# Editing a minibinder against a STAS/SEC14 domain-containing protein

The target is a STAS/SEC14 domain-containing protein from Pontibacter qinzhouensis.

Target sequence: MAYLHSTLTRPANMLLHINNVIQMRYSASADVLTVKWPDVRGVAVPELRYAFEMMGDVLRHYDIKKLLIDSSSNATEIVPTAYLQLMEELLGTFTATRLQKVARLSASNSAKEAILTFYTSLVAGKKLKGILFSNFYVKKEAITWLTNN

Starting binder: PPSPEELARELRKEFPEEEYSALIRSLKRLLAEMGFPGRSSSSGRARSAEQREAIRRLIRRQSSSGDAGSSQVRPEIPSADSVLDVVLSYDQ

Structure prediction before any mutation:
Amino acid sequence: MAYLHSTLTRPANMLLHINNVIQMRYSASADVLTVKWPDVRGVAVPELRYAFEMMGDVLRHYDIKKLLIDSSSNATEIVPTAYLQLMEELLGTFTATRLQKVARLSASNSAKEAILTFYTSLVAGKKLKGILFSNFYVKKEAITWLTNN
Amino acid sequence: PPSPEELARELRKEFPEEEYSALIRSLKRLLAEMGFPGRSSSSGRARSAEQREAIRRLIRRQSSSGDAGSSQVRPEIPSADSVLDVVLSYDQ
């Protein structure tokens, strides 16, 4: 199986800056990749798409099983259609990875966050077959859930 | 918990009208793709509680399973029903 030798090459603690859009950090002790979602204002759609493709490559190359999407920034002021479509495309690629659990860390409770949480739950229900997904408002709860099998 | 009307008012404060309309249309498309009625232009004749319950089960399945360990008082978060009512009542 192609994955057996890749688990032997699992990354050490790794601080990643794949590009200026998305910051990725891997914790070897927790076996969790954390992606800090940027403020996407002023980011061109092709740049964001490229960052999402690089994230997918990291997930596959390092056999990542646990992902934390840190969306706790409140500064999303984008045209929803373009970025919602990119989000759906990204989540659709996760089925081609070894992901088992994906946690989303939401921003504080607001009307905007409530509808985004509803949206991401619908997309996850449609796109993430075989992968557990959950929304959280507290980082410690998300990490606890990710590390409990 | 906020009513659907309160939620809609808050959402219009957060989004310009064009973005709000696009978001609602995206949600309606997703609901239709999941088997929820795709062309309900009159929410006064919305379909059955069965469809609402199916959405609730999906959202519950995507919620944290760690709730059993939490006894903390949380801020009121709009329910899936409130969001669903906002989406279905929007008439463009």
């Amino acid at each position: 199986m192609a994955y057996l030798h890749s688990t032997l090459t699992r990354p050490a603690n790794m601080l990643l800056h794949i590009n200026n859009v998305i910051q990725m950090r891997y914790s070897a002790s927790a076996d969790v990749l954390t992606v800090k979602w940027p403020d996407v204002r002023g980011v061109a759609v092709p740049e964001l798409r490229y960052a999402f493709e690089m994230m997918g490559d990291v997930l596959r190359h390092y056999d990542i099983k646990k992902l934390l999407i840190d969306s706790s920034s409140n500064a999303t002021e984008i045209v929803p259609t373009a970025y919602l479509q990119l989000m759906e495309e990204l989540l659709g690629t996760f089925t081609a990875t070894r992901l088992q659990k994906v946690a989303r860390l939401s921003a504080s409770n607001s009307a905007k966050e409530a509808i985004l949480t509803f949206y991401t739950s619908l997309v996850a229900g449609k796109k993430l077959k075989g992968i557990l997904f959950s929304n959280f408002y507290v980082k410690k709860e998300a990490i606890t859930w990710l590390t409990n099998n | 918990p906020p009513s659907p009307e309160e939620l809609a008012r808050e959402l219009r404060k957060e989004f310009p009208e064009e973005e709000y309309s696009a978001l609602i249309r995206s949600l309606k498309r997703l609901l239709a793709e999941m088997g929820f009625p795709g062309r309900s232009s009159s929410s006064g004749r919305a379909r059955s509680a069965e469809q609402r319950e199916a959405i609730r089960r999906l959202i519950r399945r995507q919620s944290s399973s760690g709730d059993a360990g939490s006894s903390q008082v949380r801020p009121e978060i709009p329910s899936a029903d409130s969001v669903l009512d906002v989406v279905l009542s929007y008439d463009q």

All structures and outcomes here are computed predictions, and none has been checked by experiment.

## Gln62 to His

Binder Gln62, in helix 3, rests against target Ser121 and Phe133. The mutant is predicted to be equivalent to the starting design, which remains the current lead. His62 keeps both partners, reaches target Ala124 and hydrogen-bonds to the backbone at Phe133 and Asn135. Losing the contact between binder Ile77 and target Tyr137 may offset these gains.

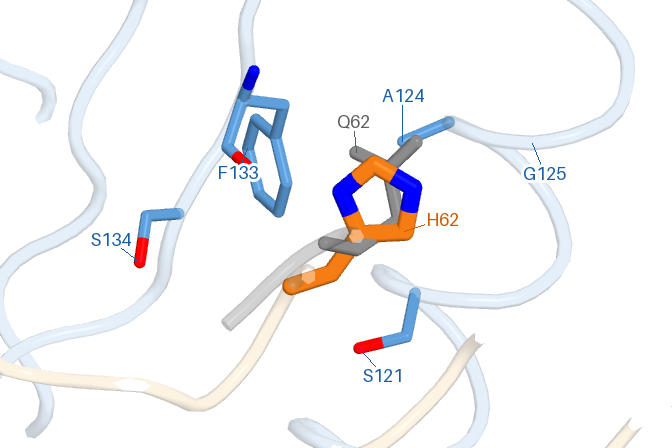
Gln62 to His near target Ser121, Ala124 and Phe133, with the old side chain gray, the new one orange and target residues blue. In every panel, a dashed line is a polar contact in that particular model; the discussion ignores those that don't recur across predictions.

## Val83 to Ile

Binder Val83, in helix 4, lies against target Ile115 and Phe118. With Ile here, predicted affinity rises, and the mutant becomes the current lead. Ile83 retains both contacts and adds target Ala114. Its extra carbon probably fills this hydrophobic patch more completely.

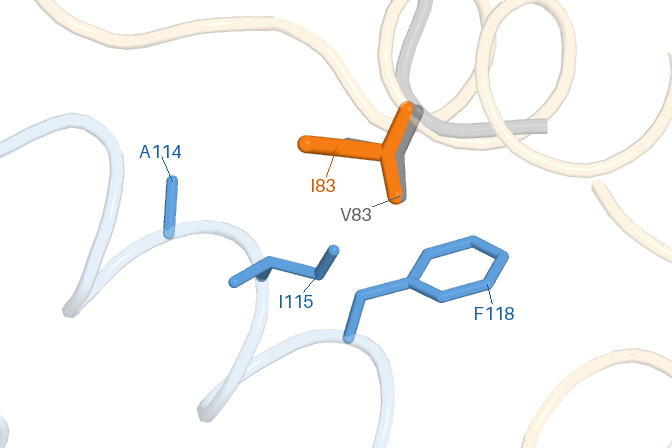
Val83 to Ile beside target Ala114, Ile115 and Phe118.

## Glu19 to Gln, Ile55 to Arg, Arg61 to Ala

Binder Glu19, in helix 2, touches target Val79. In helix 3, Ile55 meets target Phe118 and Arg61 grazes Phe133. The mutant should bind about as well as the current lead, which stays. Gln19 adds target Ile78 and a hydrogen bond to the Val79 backbone, while Arg55 and Ala61 make no lasting contact. Gains and losses may cancel.

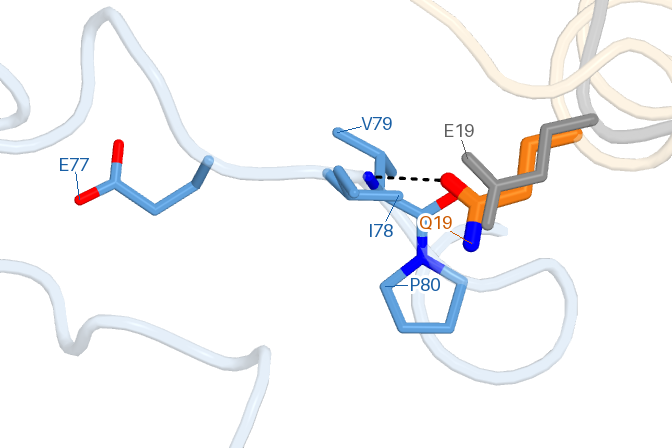
Glu19 to Gln beside target Ile78, Val79 and Pro80.

## Glu10 to Asp, Arg61 to Gln, Gln62 to Leu

Binder Glu10, in helix 1, brushes target Ala111, and Arg61 brushes Phe133. Gln62 contacts target Ser121 and Phe133, with backbone hydrogen bonds to Ser134 and Asn135. On this prediction, the edits would weaken binding, so they are dropped. Asp10 and Leu62 preserve the old contacts, and Gln61 loses only a marginal one. The contacts do not explain the decline.

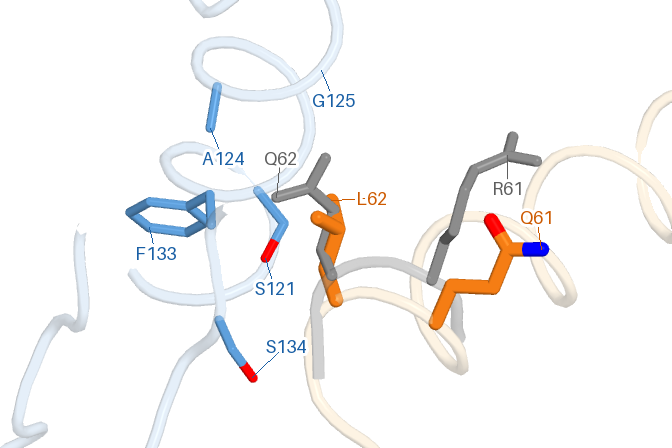
Gln62 to Leu and Arg61 to Gln near target Ser121, Phe133 and Ser134.

## Leu31 to Phe, Glu33 to Asp

In binder helix 2, Leu31 touches target Leu122 and Glu33 forms a salt bridge with Lys126. The modelled mutant holds the target far less firmly and is discarded. Phe31 adds target Phe118, but Asp33 loses the bridge, and binder Gln62 leaves target Ser121 and Phe133. The shorter acid may not reach far enough, or the bulky ring may disturb neighboring packing.

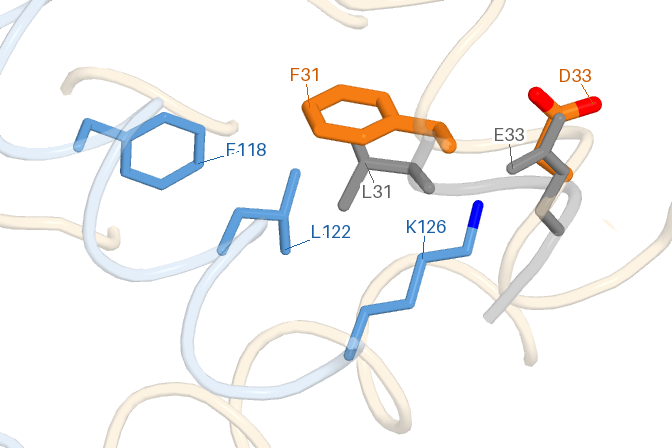
Leu31 to Phe and Glu33 to Asp with target Phe118, Leu122 and Lys126.

## Leu27 to Gly, Gln62 to Arg, Ser65 to Glu

Binder Leu27, in helix 2, nestles against target Ile115, Phe118 and Tyr119. Gln62 sits by target Ser121 and Phe133, and loop residue Ser65 has no stable partner. The predicted result is far worse than the current lead, which stays. The mutant cannot be placed reliably on the target, so its contacts are unknown. Glycine removes a hydrophobic side chain and tends to destabilize helices, making it a plausible but unisolated cause.

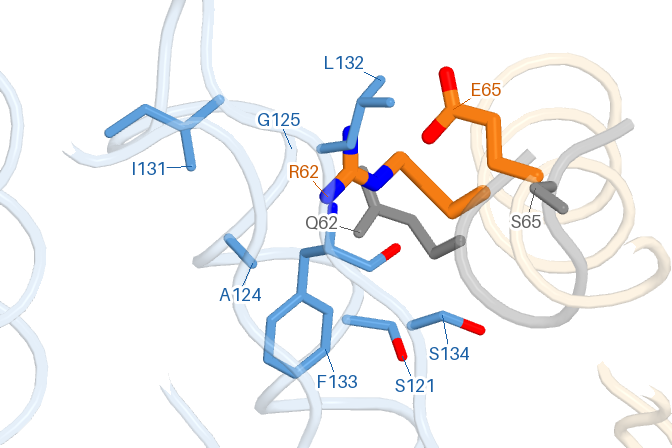
Gln62 to Arg and Ser65 to Glu near target Ser121, Phe133 and Ser134.

## Pro75 to Asp, Pro78 to Ala

In binder helix 4, Pro75 has no lasting target contact and Pro78 touches target Ala114. Computed affinity rises, and this mutant becomes the current lead. Asp75 only skims target Tyr137, and Ala78 loses its contact. The binder shifts, bringing its Leu7 onto target Ala111 and its Phe15 onto Ile78. Removing two prolines may let the helix settle differently, since the new side chains explain little themselves.

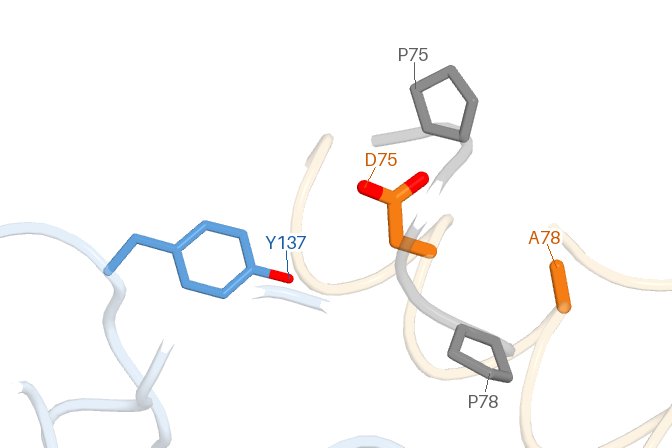
Pro78 to Ala and Pro75 to Asp near target Tyr137, with the old binder overlaid on the new pose.

## Leu7 to Gly, Glu10 to Arg, Glu76 to Asp

In binder helix 1, Leu7 rests on target Ala111 and Glu10 grazes it. Glu76, in helix 4, touches target Thr117 and hydrogen-bonds to Ser121. The mutant should bind far less tightly than the current lead and is set aside. Gly7 and Arg10 lose contact, while Asp76 gives up the hydrogen bond and only brushes target Thr117 and Asn135. Shorter side chains probably loosen two separate sites, and glycine may also weaken helix 1.

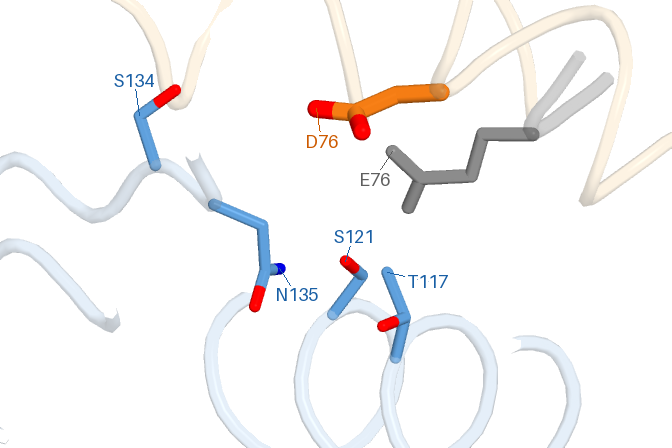
Glu76 to Asp near target Thr117, Ser121 and Asn135.

## Ser63 to Ile, Asp75 to Asn, Ser79 to Asp

Binder Ser63 (helix 3), Asp75 and Ser79 (helix 4) lightly touch target Ser134, Tyr137 and Ala114, respectively. These edits are predicted to weaken binding and are not kept. Ile63 and Asp79 remain marginal, and Asn75 loses contact. Binder Gln62 and Glu76 both lose hydrogen bonds to target Ser121, which may account for the decline.

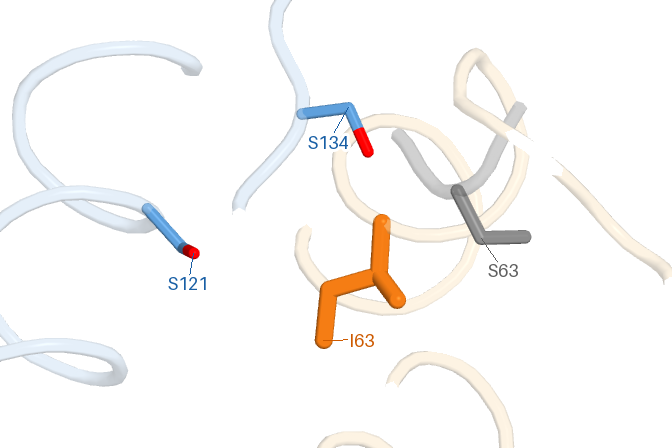
Ser63 to Ile beside target Ser121 and Ser134.

## Pro2 to Arg

Binder Pro2, in the N-terminal loop, makes no persistent target contact. The modelled mutant holds the target about as firmly, so the current lead stands. Arg2 hydrogen-bonds to the backbone of target Asn109 and lies along Ser110 and Ala111. Ordering a flexible terminus may cost as much as these contacts return.

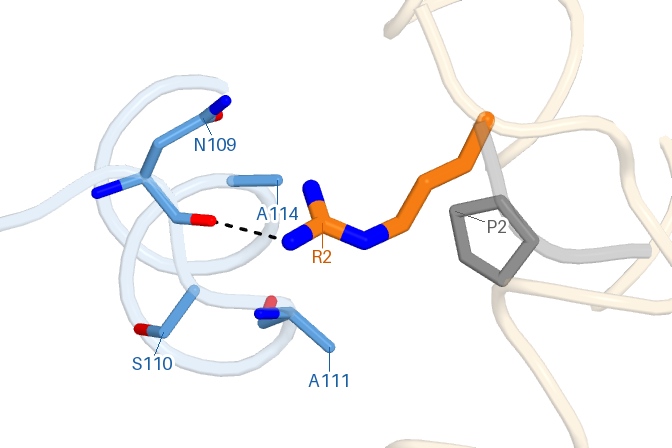
Pro2 to Arg near target Asn109, Ser110 and Ala111.

## Leu11 to Gln, Leu27 to Val, Met34 to Ser

Binder Leu11, in helix 1, contacts target Ala111 and Ile115. In helix 2, Leu27 meets target Phe118, and Met34 spans Leu122 and Lys126. The prediction is worse than for the current lead, and the edits are dropped. Gln11 keeps its partners and hydrogen-bonds to the Ala111 backbone, Val27 adds target Tyr119, and Ser34 loses contact. Reduced hydrophobic bulk probably outweighs the additions.

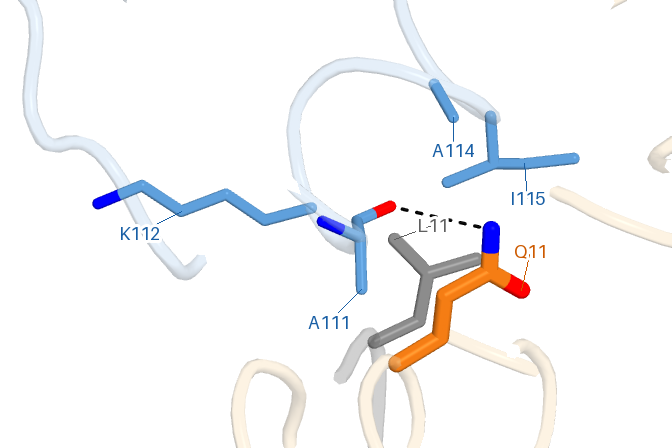
Leu11 to Gln beside target Ala111 and Ile115, with the old binder overlaid on the new pose.

## Ala49 to Asn, Glu76 to Leu, Ser79 to Asn

Binder Ala49, in helix 3, has no stable target partner. Glu76 touches target Thr117 and hydrogen-bonds to Ser121, while Ser79 skims Ala114. Predicted affinity rises, making this mutant the current lead. Leu76 lies against target Asn135 and Tyr137, and Asn79 sits on Ala114, hydrogen-bonding to its backbone. Asn49 still has no partner. Nonpolar packing and a new hydrogen bond seem to repay the lost Ser121 bond, though no edit is isolated.

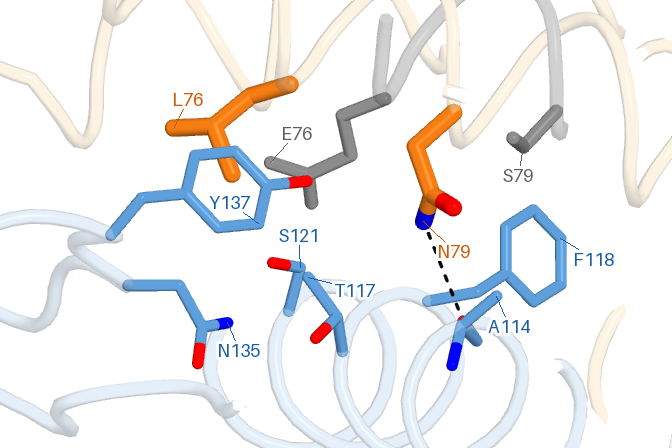
Glu76 to Leu and Ser79 to Asn with target Ala114, Asn135 and Tyr137.

## Pro2 to Arg, Gln72 to Ala

Binder Pro2 has no steady partner. Gln72, in helix 4, touches target Phe136 and hydrogen-bonds to the backbone of Asn135 and Tyr137. The mutant should bind much like the current lead, which stays. Arg2 repeats its earlier contacts, and Ala72 touches all three of Gln72's partners without the hydrogen bonds. Those bonds appear dispensable, unless Arg2 compensates.

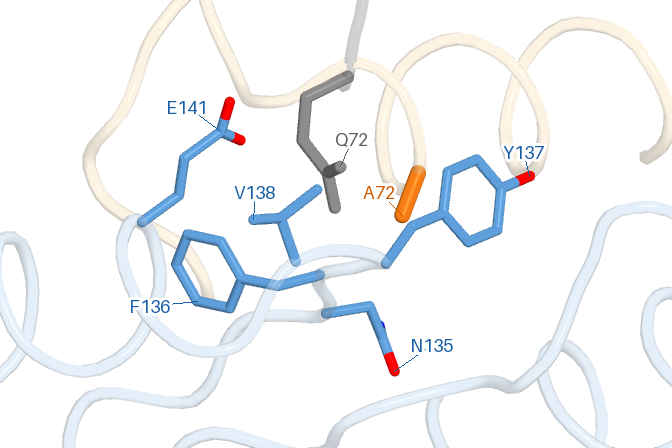
Gln72 to Ala beside target Asn135, Phe136 and Tyr137.

## Met34 to Gln, Ser71 to Arg, Val73 to Glu

Binder Met34 lies across target Leu122 and Lys126, while Ser71 and Val73, in helix 4, lack lasting contacts. The edits are predicted to make little difference and are not kept. Gln34 still touches Leu122 and hydrogen-bonds to its backbone, Arg71 forms a salt bridge with target Glu141, and Glu73 finds no partner. Competition from water may limit what these polar contacts add.

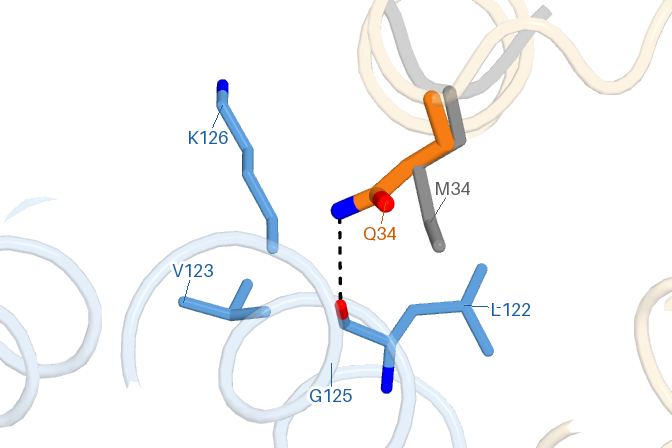
Met34 to Gln near target Leu122 and Lys126.

## Lys13 to Arg, Leu27 to Val, Met34 to Gln

Binder Lys13, in helix 1, has no stable target contact. Leu27 meets target Phe118, and Met34 meets Leu122 and Lys126. The modelled mutant holds the target far less firmly and is discarded. Arg13 remains unpaired, Val27 adds target Tyr119, and Gln34 keeps only a hydrogen bond to the Leu122 backbone. The binder shifts, and its Glu14 loses a salt bridge with target Lys112. Gln34 was tolerated in the previous mutant, so suspicion falls on Val27, which is shorter than leucine and less suited to a helix.

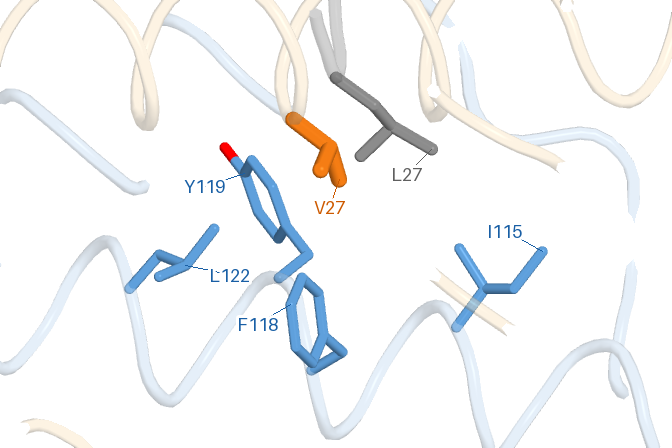
Leu27 to Val among target Ile115, Phe118, Tyr119 and Leu122.

## The resulting design

The best design carries Ala49 to Asn, Pro75 to Asp, Glu76 to Leu, Pro78 to Ala, Ser79 to Asn and Val83 to Ile. It is predicted to bind far better than the starting design, with a confidently modelled interface.

Final binder: PPSPEELARELRKEFPEEEYSALIRSLKRLLAEMGFPGRSSSSGRARSNEQREAIRRLIRRQSSSGDAGSSQVRDLIANADSILDVVLSYDQ

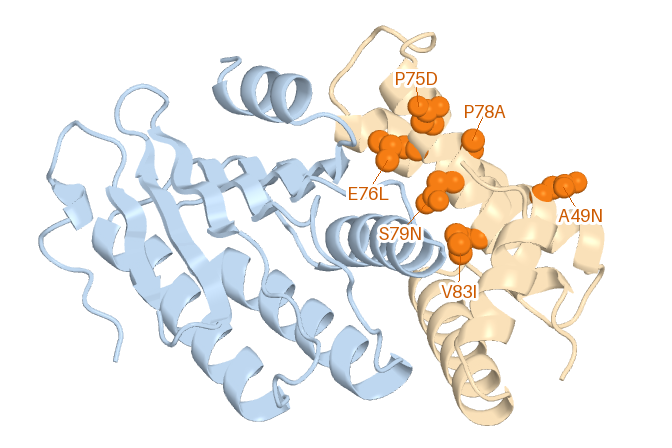
The final complex, with the target pale blue, the binder pale orange and side chains that differ from the start as orange spheres.

## What this target wants

The predictions favor hydrophobic coverage of the target helix from Ala111 to Val123, using binder Leu7, Leu11, Leu23, Leu27, Leu30 and Ile83. Only isoleucine at 83 is an isolated gain. In binder helix 4, they favor replacing the prolines at 75 and 78 together, and pairing a nonpolar Leu76 by target Tyr137 with Asn79 bonding to the Ala114 backbone.

They also favor keeping binder Glu33 within reach of target Lys126, a long side chain at 34, and Gln or His at 62 beside target Ser121 and Phe133. Glycine at binder 7 or 27, valine at 27, phenylalanine at 31 and aspartate at 33 or 76 are best avoided, although each appears only alongside other edits. Extra polar contacts from binder positions 2 and 71 bring no clear predicted benefit.